# Mutating a nanobody against a Thoeris anti-defense 2-like domain-containing protein

Target sequence: MNYGQAIEGMKRGGAARRTVGSLVRIVERGTPLEYIEIVEAGVGRKPYVPTVADQLAEDWQIAQAPVKVVAA

Starting nanobody (VHH): QVQLVESGGGLVQAGGSLRLSCTASGYTGIFTAMAWYRQAPGKERELVAAINIFGRTNYADSVKGRFTISRDNTKNTVSLQMDSLKPEDTAVYYCNARALPPYSTEYYNFWGQGTQVTVSS

Here is the predicted structure of the unmutated complex.
């Protein structure tokens, strides 16, 4: 799927990744504080800043693991 | 052991200012949000201000324009600058930090012990 489809999948509670890439997900979802994070091996978690390559990529896929909302 | 330590509370006259500070220790990950809550006697704990790692903020309507939250991610410190204080701001102020461990589906919430702010008229 493309980058836009990956974003829509994450809005539905999924996490996303490229075929070779780190896991990306929306955190603080449903609050004014929401942002996208990336989980990188050896670095840990940080705010996600997409590259042009990420934005133009078509190898995005949605992981099936749910992420609970903070208030729930 | 995650520990949040507040400082900067006290007694101040109406119209005055205070700066609260909170430092989190014992957590090796990233807090998705840090916040200040307050609780006055006989009332429920309420959000005052919150800030994420990008610096996006959320304020209670009652404090907008008077309070400013800021965060130092390298020290895991959150601060609340409180200006134009009113007697209605009198409460115990609590530091809060939220974390979502890697691949976790559940957030952890960490709370400080609270610091008293008293605004006299």
């Amino acid at each position: 799927m493309n980058y836009g489809q990956a974003i829509e999948g994450m809005k539905r509670g999924g996490a996303a990744r490229r075929t070779v890439g780190s896991l990306v997900r929306i955190v603080e979802r449903g609050t004014p504080l929401e942002y996208i994070e990336i989980v990188e091996a050896g670095v840990g978690r940080k705010p996600y800043v997409p590259t042009v390559a990420d934005q133009l990529a078509e190898d995005w896929q949605i992981a099936q693991a749910p992420v609970k909302v903070v208030a729930a | 052991q995650v520990q949040l330590v507040e400082s900067g509370g006290g007694l101040v006259q109406a119209g005055g200012s205070l700066r609260l500070s909170c430092t989190a220790s014992g957590y090796t990950g990233i807090f998705t949000a840090m916040a200040w809550y307050r609780q006055a006697p006989g009332k429920e704990r309420e959000l005052v201000a919150a800030i994420n790692i990008f610096g996006r903020t959320n304020y209670a309507d009652s404090v907008k324009g008077r309070f400013t939250i800021s965060r130092d991610n390298t020290k895991n410190t959150v601060s609340l600058q409180m200006d134009s204080l009113k007697p209605e701001d009198t409460a115990v102020y609590y530091c809060n930090a939220r974390a979502l461990p890697p691949y976790s589906t559940e957030y952890y919430n960490f709370w400080g012990q609270g610091t008293q702010v008293t605004v006299s008229s």

The target is a Thoeris anti-defense 2-like domain-containing protein, or possibly one domain of it. The site spans the target's strand residues Arg25, Val27, Tyr35, Val39, Arg45 and Pro47, along with loop residues including Glu28, Pro32 to Glu34, and Val67 to Val70. The nanobody's CDR1 lies by target Glu28, CDR2 by target Leu33 and Tyr35, and CDR3 by the two target arginines and the C-terminal tail.

Numbering is sequential along each chain and follows no antibody scheme. All structures and binding changes here are computational predictions rather than experimental observations. Each variant is made from, and compared with, the best design so far, called the template.

## Ala99Asp

Ala99 in CDR3 has no stable contact with the target. With Ala99Asp, predicted affinity increases. The aspartate forms a salt bridge with target Arg45, which probably outweighs the few contacts lost elsewhere: a carboxylate can use a nearby positive charge that a methyl group cannot. This variant becomes the template.

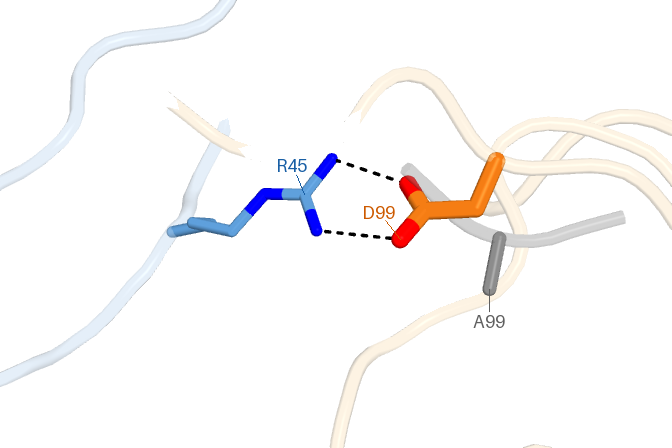
Ala99Asp beside target Arg45, with the old side chain in gray, the new one in orange and target residues in blue. Each close-up shows one of several predicted models, with close polar atoms joined by dashes; the description keeps to bonds found in a majority of the models.

## Ala50Trp and Pro101Arg

Ala50 in CDR2 only grazes target Leu33, while the backbone of CDR3 Pro101 hydrogen-bonds to target Arg25. Predicted binding is greatly reduced by the pair, and no reliable bound structure emerges. Tryptophan may be too bulky, or the arginine may be repelled by the target's basic residues, but neither idea can be checked against contacts.

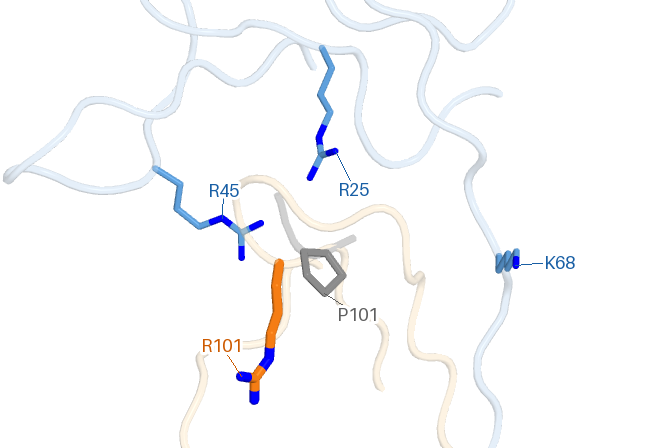
Pro101Arg with target Arg25, Arg45 and Lys68.

## Asn58Asp, Pro101Arg and Ser104Gly

Asn58 in CDR2 rests against target Pro32. In CDR3, Pro101 bonds to target Arg25 and Ser104 brushes it. Predicted affinity decreases when all three change.

Asp58 and Arg101 keep the old contacts, Gly104 has no lasting one, and binder Thr32 loses its hold on target Glu28. Removing a proline while adding a glycine could loosen CDR3, although the new charges are also suspects.

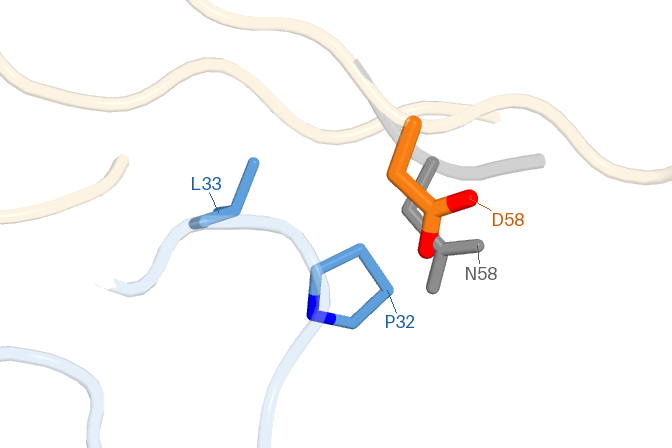
Asn58Asp near target Pro32 and Leu33.

## Ile53Leu and Asp99Ala

Ile53 in CDR2 touches target Tyr35, and Asp99 pairs with target Arg45. This combination reduces predicted binding. Leu53 still reaches the tyrosine, but the salt bridge is gone, and binder Pro102 loses contact with target Val39 and Arg45. Undoing Ala99Asp is the likeliest cause, though the leucine may contribute.

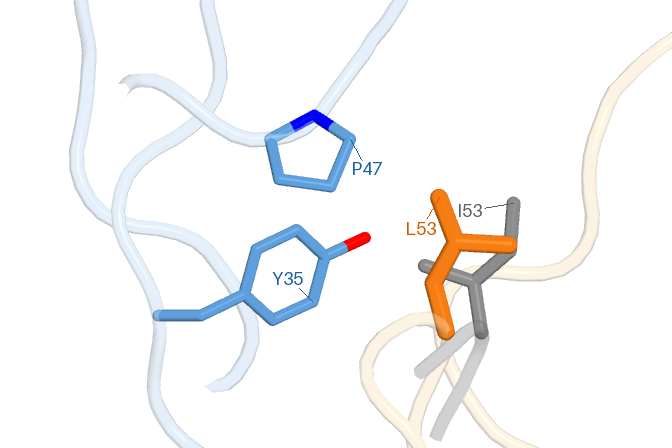
Ile53Leu with target Tyr35 and Pro47.

## Pro102Ala

Pro102 in CDR3 sits against target Val39 and Arg45. Predicted binding is essentially unchanged with alanine. Ala102 keeps the arginine contact while binder Tyr103 picks up the valine, which may compensate for the missing ring. The template retains proline.

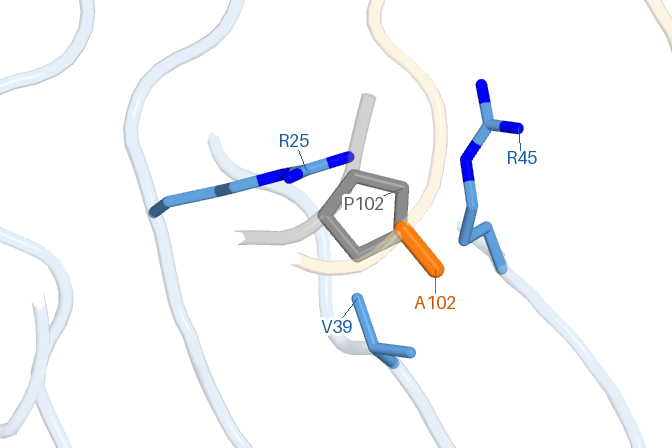
Pro102Ala among target Arg25, Val39 and Arg45.

## Ala33Pro

Ala33 in CDR1 lies against target Glu28. Swapping in proline leaves predicted affinity about the same, and the mutation is not kept. Pro33 touches the same glutamate. Binder Thr32 loses its hydrogen bond there, perhaps offset by new contacts such as binder Glu106 with target Val70.

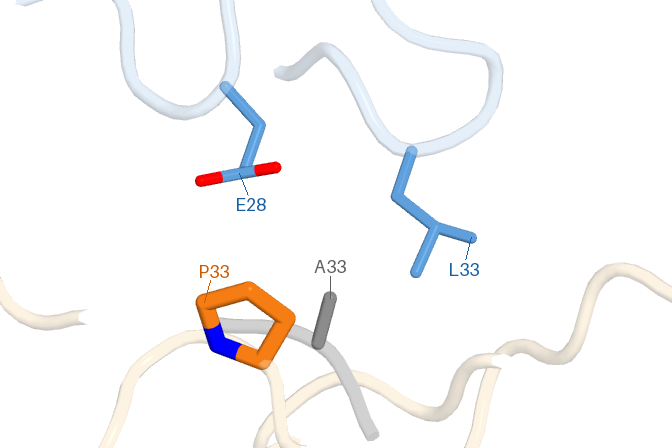
Ala33Pro beside target Glu28 and Leu33.

## Phe54Leu, Asp99Glu and Pro101Asn

Phe54 in CDR2 contacts target Tyr35 and Pro47, while Asp99 and Pro101 engage target Arg45 and Arg25 respectively. Predicted affinity decreases sharply. The nanobody cannot be placed with confidence, so contacts offer no explanation. A longer acid at 99, a more flexible backbone at 101 or a different shape at 54 could each matter.

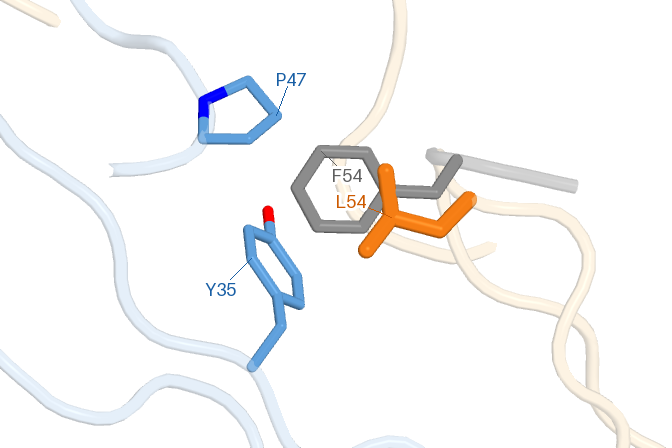
Phe54Leu with target Tyr35 and Pro47.

## Thr32Phe and Ala33Arg

Thr32 in CDR1 fits among target Val27, Glu28 and Tyr35 and hydrogen-bonds to the glutamate, which Ala33 also touches. With both enlarged, predicted binding is reduced.

Phe32 gives up the hydrogen bond and the valine contact. Arg33 lies against target Leu33 and forms no salt bridge with the glutamate. This part of the interface may not accommodate two large side chains at once.

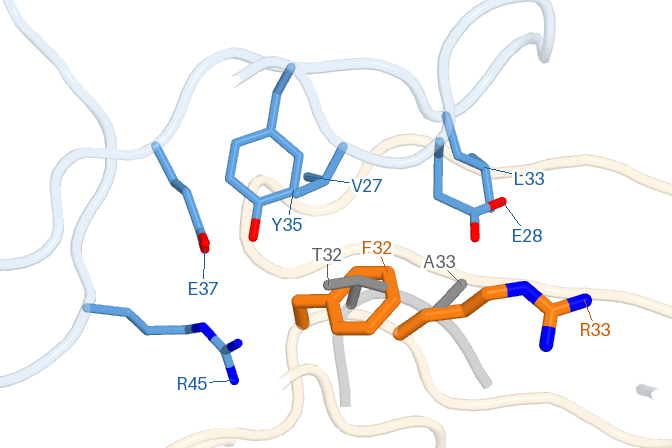
Thr32Phe and Ala33Arg with target residues including Val27, Glu28, Leu33 and Tyr35.

## Ile53Leu and Pro101Gly

Ile53 contacts target Tyr35, and Pro101 makes its backbone bond to target Arg25. Here predicted affinity decreases. Leu53 shifts to target Arg45, and binder Thr32 loses packing against target Glu28 and Tyr35. Gly101 keeps the backbone bond, so any cost at that position plausibly comes from losing proline's rigidity.

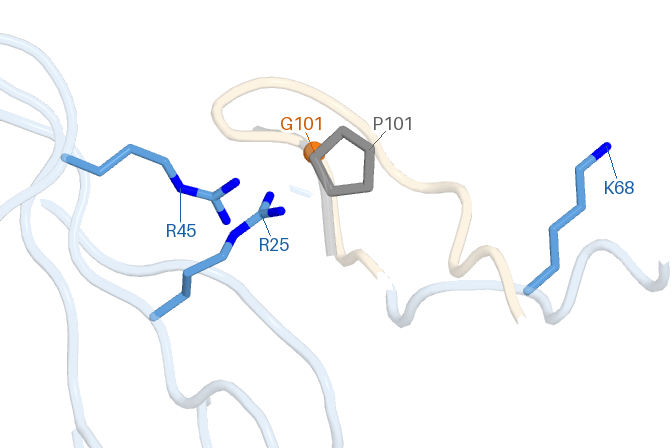
Pro101Gly near target Arg25, Arg45 and Lys68.

## Pro102Val

Valine replaces the Pro102 ring that meets target Val39 and Arg45. Predicted binding stays about level, and the template is retained. Val102 keeps both contacts. Together with the alanine result, this suggests that several small nonpolar residues can serve here.

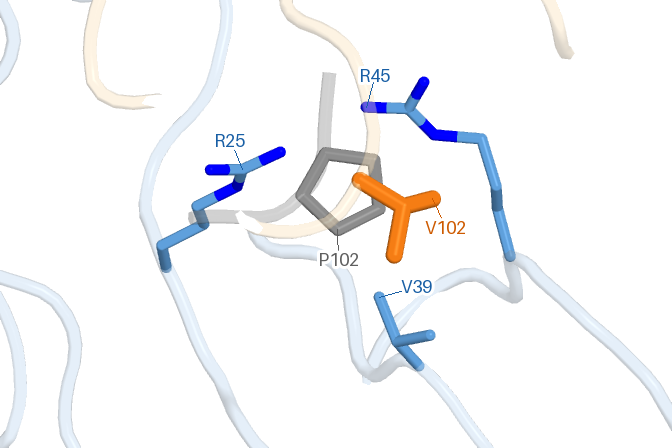
Pro102Val with target Arg25, Val39 and Arg45.

## Leu100Ile

Leu100 in CDR3 touches target Arg25 and Val27, and its backbone hydrogen-bonds to target Arg25 and Arg45. There is no clear change in predicted affinity, so the template keeps leucine. Ile100 preserves both bonds and trades target Val27 for Val67, apparently an even exchange.

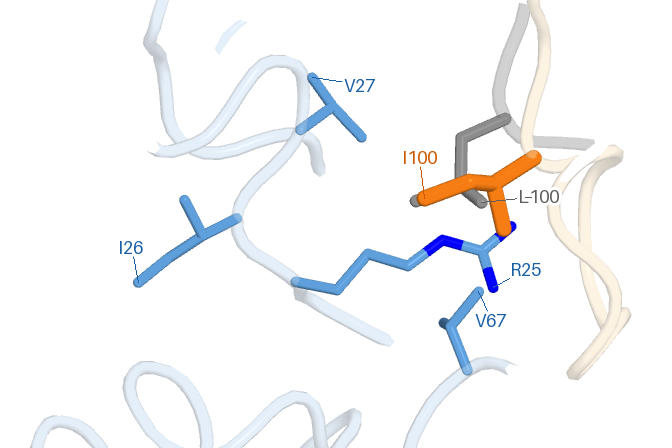
Leu100Ile beside target Arg25, Ile26, Val27 and Val67.

## Thr32Leu and Ile51Tyr

Thr32 hydrogen-bonds to target Glu28, while Ile51 in CDR2 hardly reaches target Leu33. Predicted binding is about the same, and neither mutation is carried forward.

Leu32 loses the hydrogen bond but still fits against target Val27, Glu28 and Tyr35, and Tyr51 remains peripheral. Binder Asn52 also loses its bond to the target backbone. New nonpolar contacts with target Pro32 and Leu33 may make up the difference.

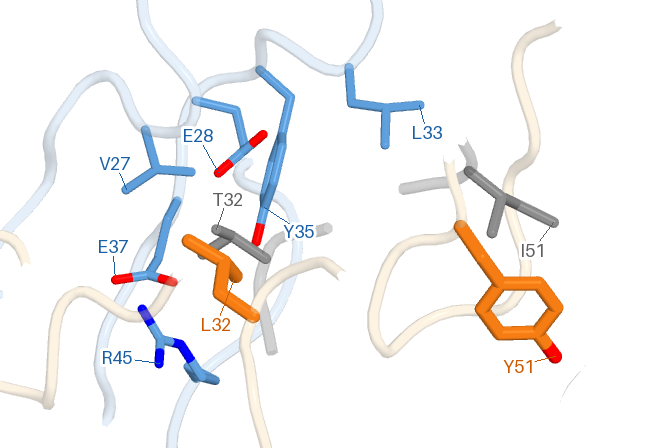
Thr32Leu and Ile51Tyr with target residues including Val27, Glu28, Leu33 and Tyr35.

## Ile30Pro and Phe54Ile

Ile30 in CDR1 leans on target Arg45, and Phe54 on target Tyr35 and Pro47. Predicted binding is improved, and both mutations join the template.

The new residues keep the same partners. Nearby, binder Ile53 reaches target Pro47 and binder Arg56 gains a hydrogen bond to the backbone of target Glu34, although binder Asp99 now sits near the like-charged target Glu37. CDR2 may seat better, or proline may steady CDR1, but the two effects cannot be separated.

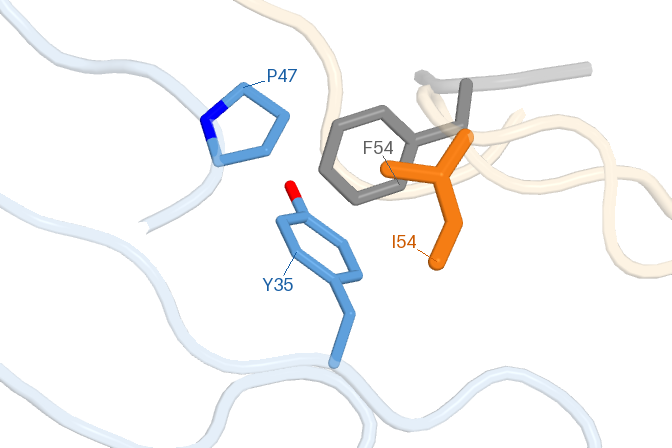
Phe54Ile with target Tyr35 and Pro47.

## Asn52Trp and Leu100Glu

Asn52 in CDR2 hydrogen-bonds to the backbone of target Leu33 and touches target Tyr35. Leu100 bonds to both target arginines and contacts target Val67. The pair causes a large decrease in predicted affinity and leaves no trustworthy complex. Tryptophan may overfill the asparagine's space, and partly burying a glutamate could add a penalty.

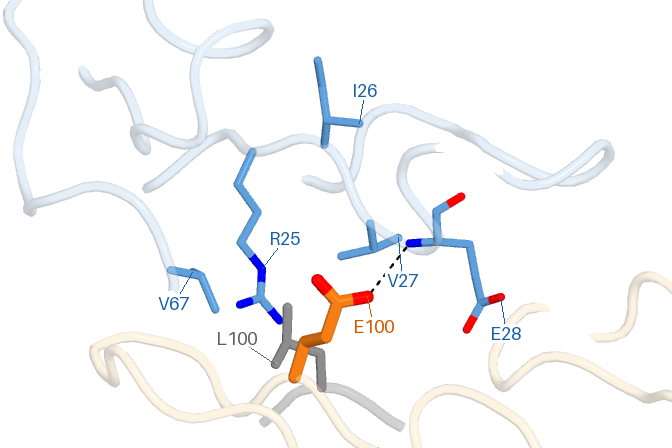
Leu100Glu with target Arg25, Ile26, Val27, Glu28 and Val67.

## Asn58Val, Leu100Gln and Thr105Ser

Asn58 touches target Pro32, Leu100 lies against target Arg25 and Val67, and CDR3 Thr105 shares a backbone hydrogen bond with target Lys68. Predicted affinity increases, making this the new template.

Val58 contacts both target Pro32 and Leu33. Gln100 keeps only the backbone bond to target Arg25, Ser105 just skims target Lys68, and binder Pro102 gains contact with target Arg25. Given these losses, the contacts do not readily explain the improvement.

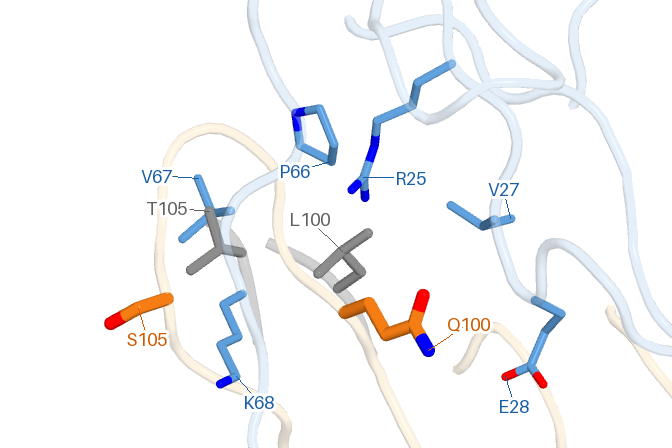
Leu100Gln and Thr105Ser with target residues including Arg25, Val27, Val67 and Lys68.

## Val58Asn

Val58, against target Pro32 and Leu33, reverts to asparagine. Predicted binding is effectively unchanged, and valine stays in the template. Asn58 touches only the proline, while binder Ala50 picks up the leucine. The preceding gain therefore probably comes from Leu100Gln, Thr105Ser or both.

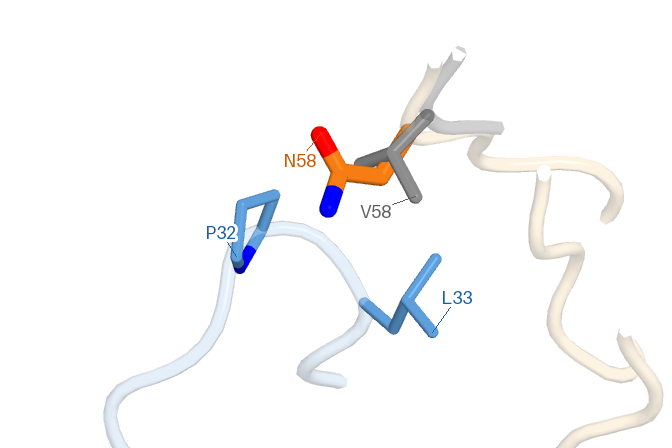
Val58Asn beside target Pro32 and Leu33.

## Asn52Glu

Asn52, which bonds to the backbone of target Leu33 beside target Tyr35, now changes alone. Predicted binding is severely reduced, with no dependable binding mode. Glutamate is longer, charged and unable to donate a side-chain hydrogen bond. Since the Thr32Leu and Ile51Tyr variant loses that bond without a net penalty, size or charge probably matters too.

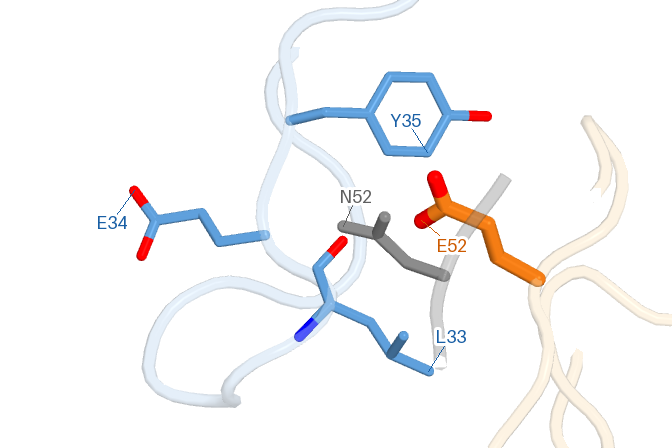
Asn52Glu with target Leu33, Glu34 and Tyr35.

## Val58Asn, Tyr103Ser and Tyr107Met

Val58 contacts target Pro32 and Leu33. In CDR3, Tyr103 meets target Leu23 and Gln64, and Tyr107 meets target Val70. Predicted affinity holds roughly steady, so the template stands.

Asn58 keeps both partners this time, Ser103 has no persistent contact, and Met107 only brushes target Glu28. The two aromatic rings seem to contribute less than their contacts suggest.

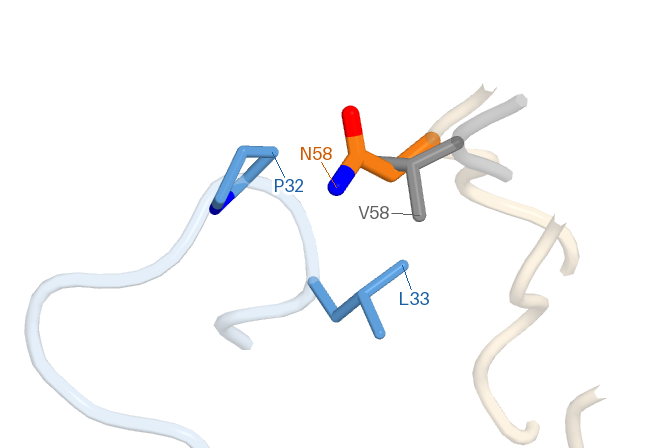
Val58Asn with target Pro32 and Leu33.

## The resulting design and the target's preferences

The best design overall carries Ile30Pro, Phe54Ile, Asn58Val, Ala99Asp, Leu100Gln and Thr105Ser. Its predicted binding is greatly improved over the start, with moderate confidence in the modelled interface.

Final sequence: QVQLVESGGGLVQAGGSLRLSCTASGYTGPFTAMAWYRQAPGKERELVAAINIIGRTVYADSVKGRFTISRDNTKNTVSLQMDSLKPEDTAVYYCNARDQPPYSSEYYNFWGQGTQVTVSS

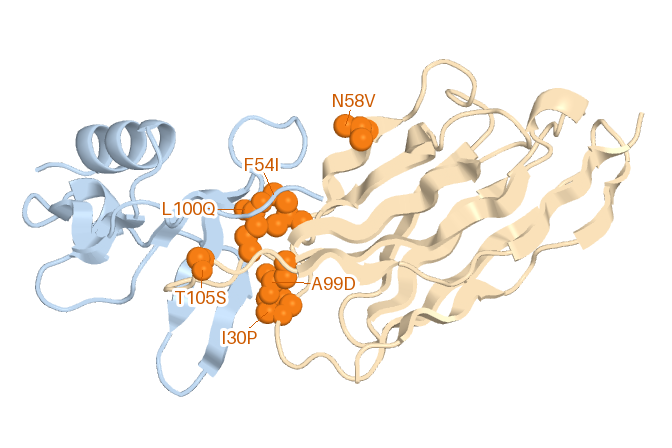
The final complex, with the target in pale blue, the binder in pale orange and side chains that differ from the start as orange spheres.

The predictions favor complementary charges in CDR3. Binder Asp99 opposite target Arg45 is the only gain traced to a single mutation. Binder Arg98 also pairs with target Glu28, though no variant tests it.

Around target Leu33, Tyr35 and Pro47, they favor a small neutral amide at binder position 52 and branched nonpolar residues at 53 and 54. Isoleucine at 54 is supported together with proline at 30, as is glutamine at 100 together with serine at 105. Threonine or leucine suits binder position 32, and positions 58, 102, 103 and 107 appear fairly tolerant.

The predictions argue against glutamate or, less certainly, tryptophan at binder position 52, and against bulky residues at 32 and 33 together. They also favor keeping binder Ile53 and Pro101: every variant replacing either has reduced predicted binding, although each of those carries other mutations as well.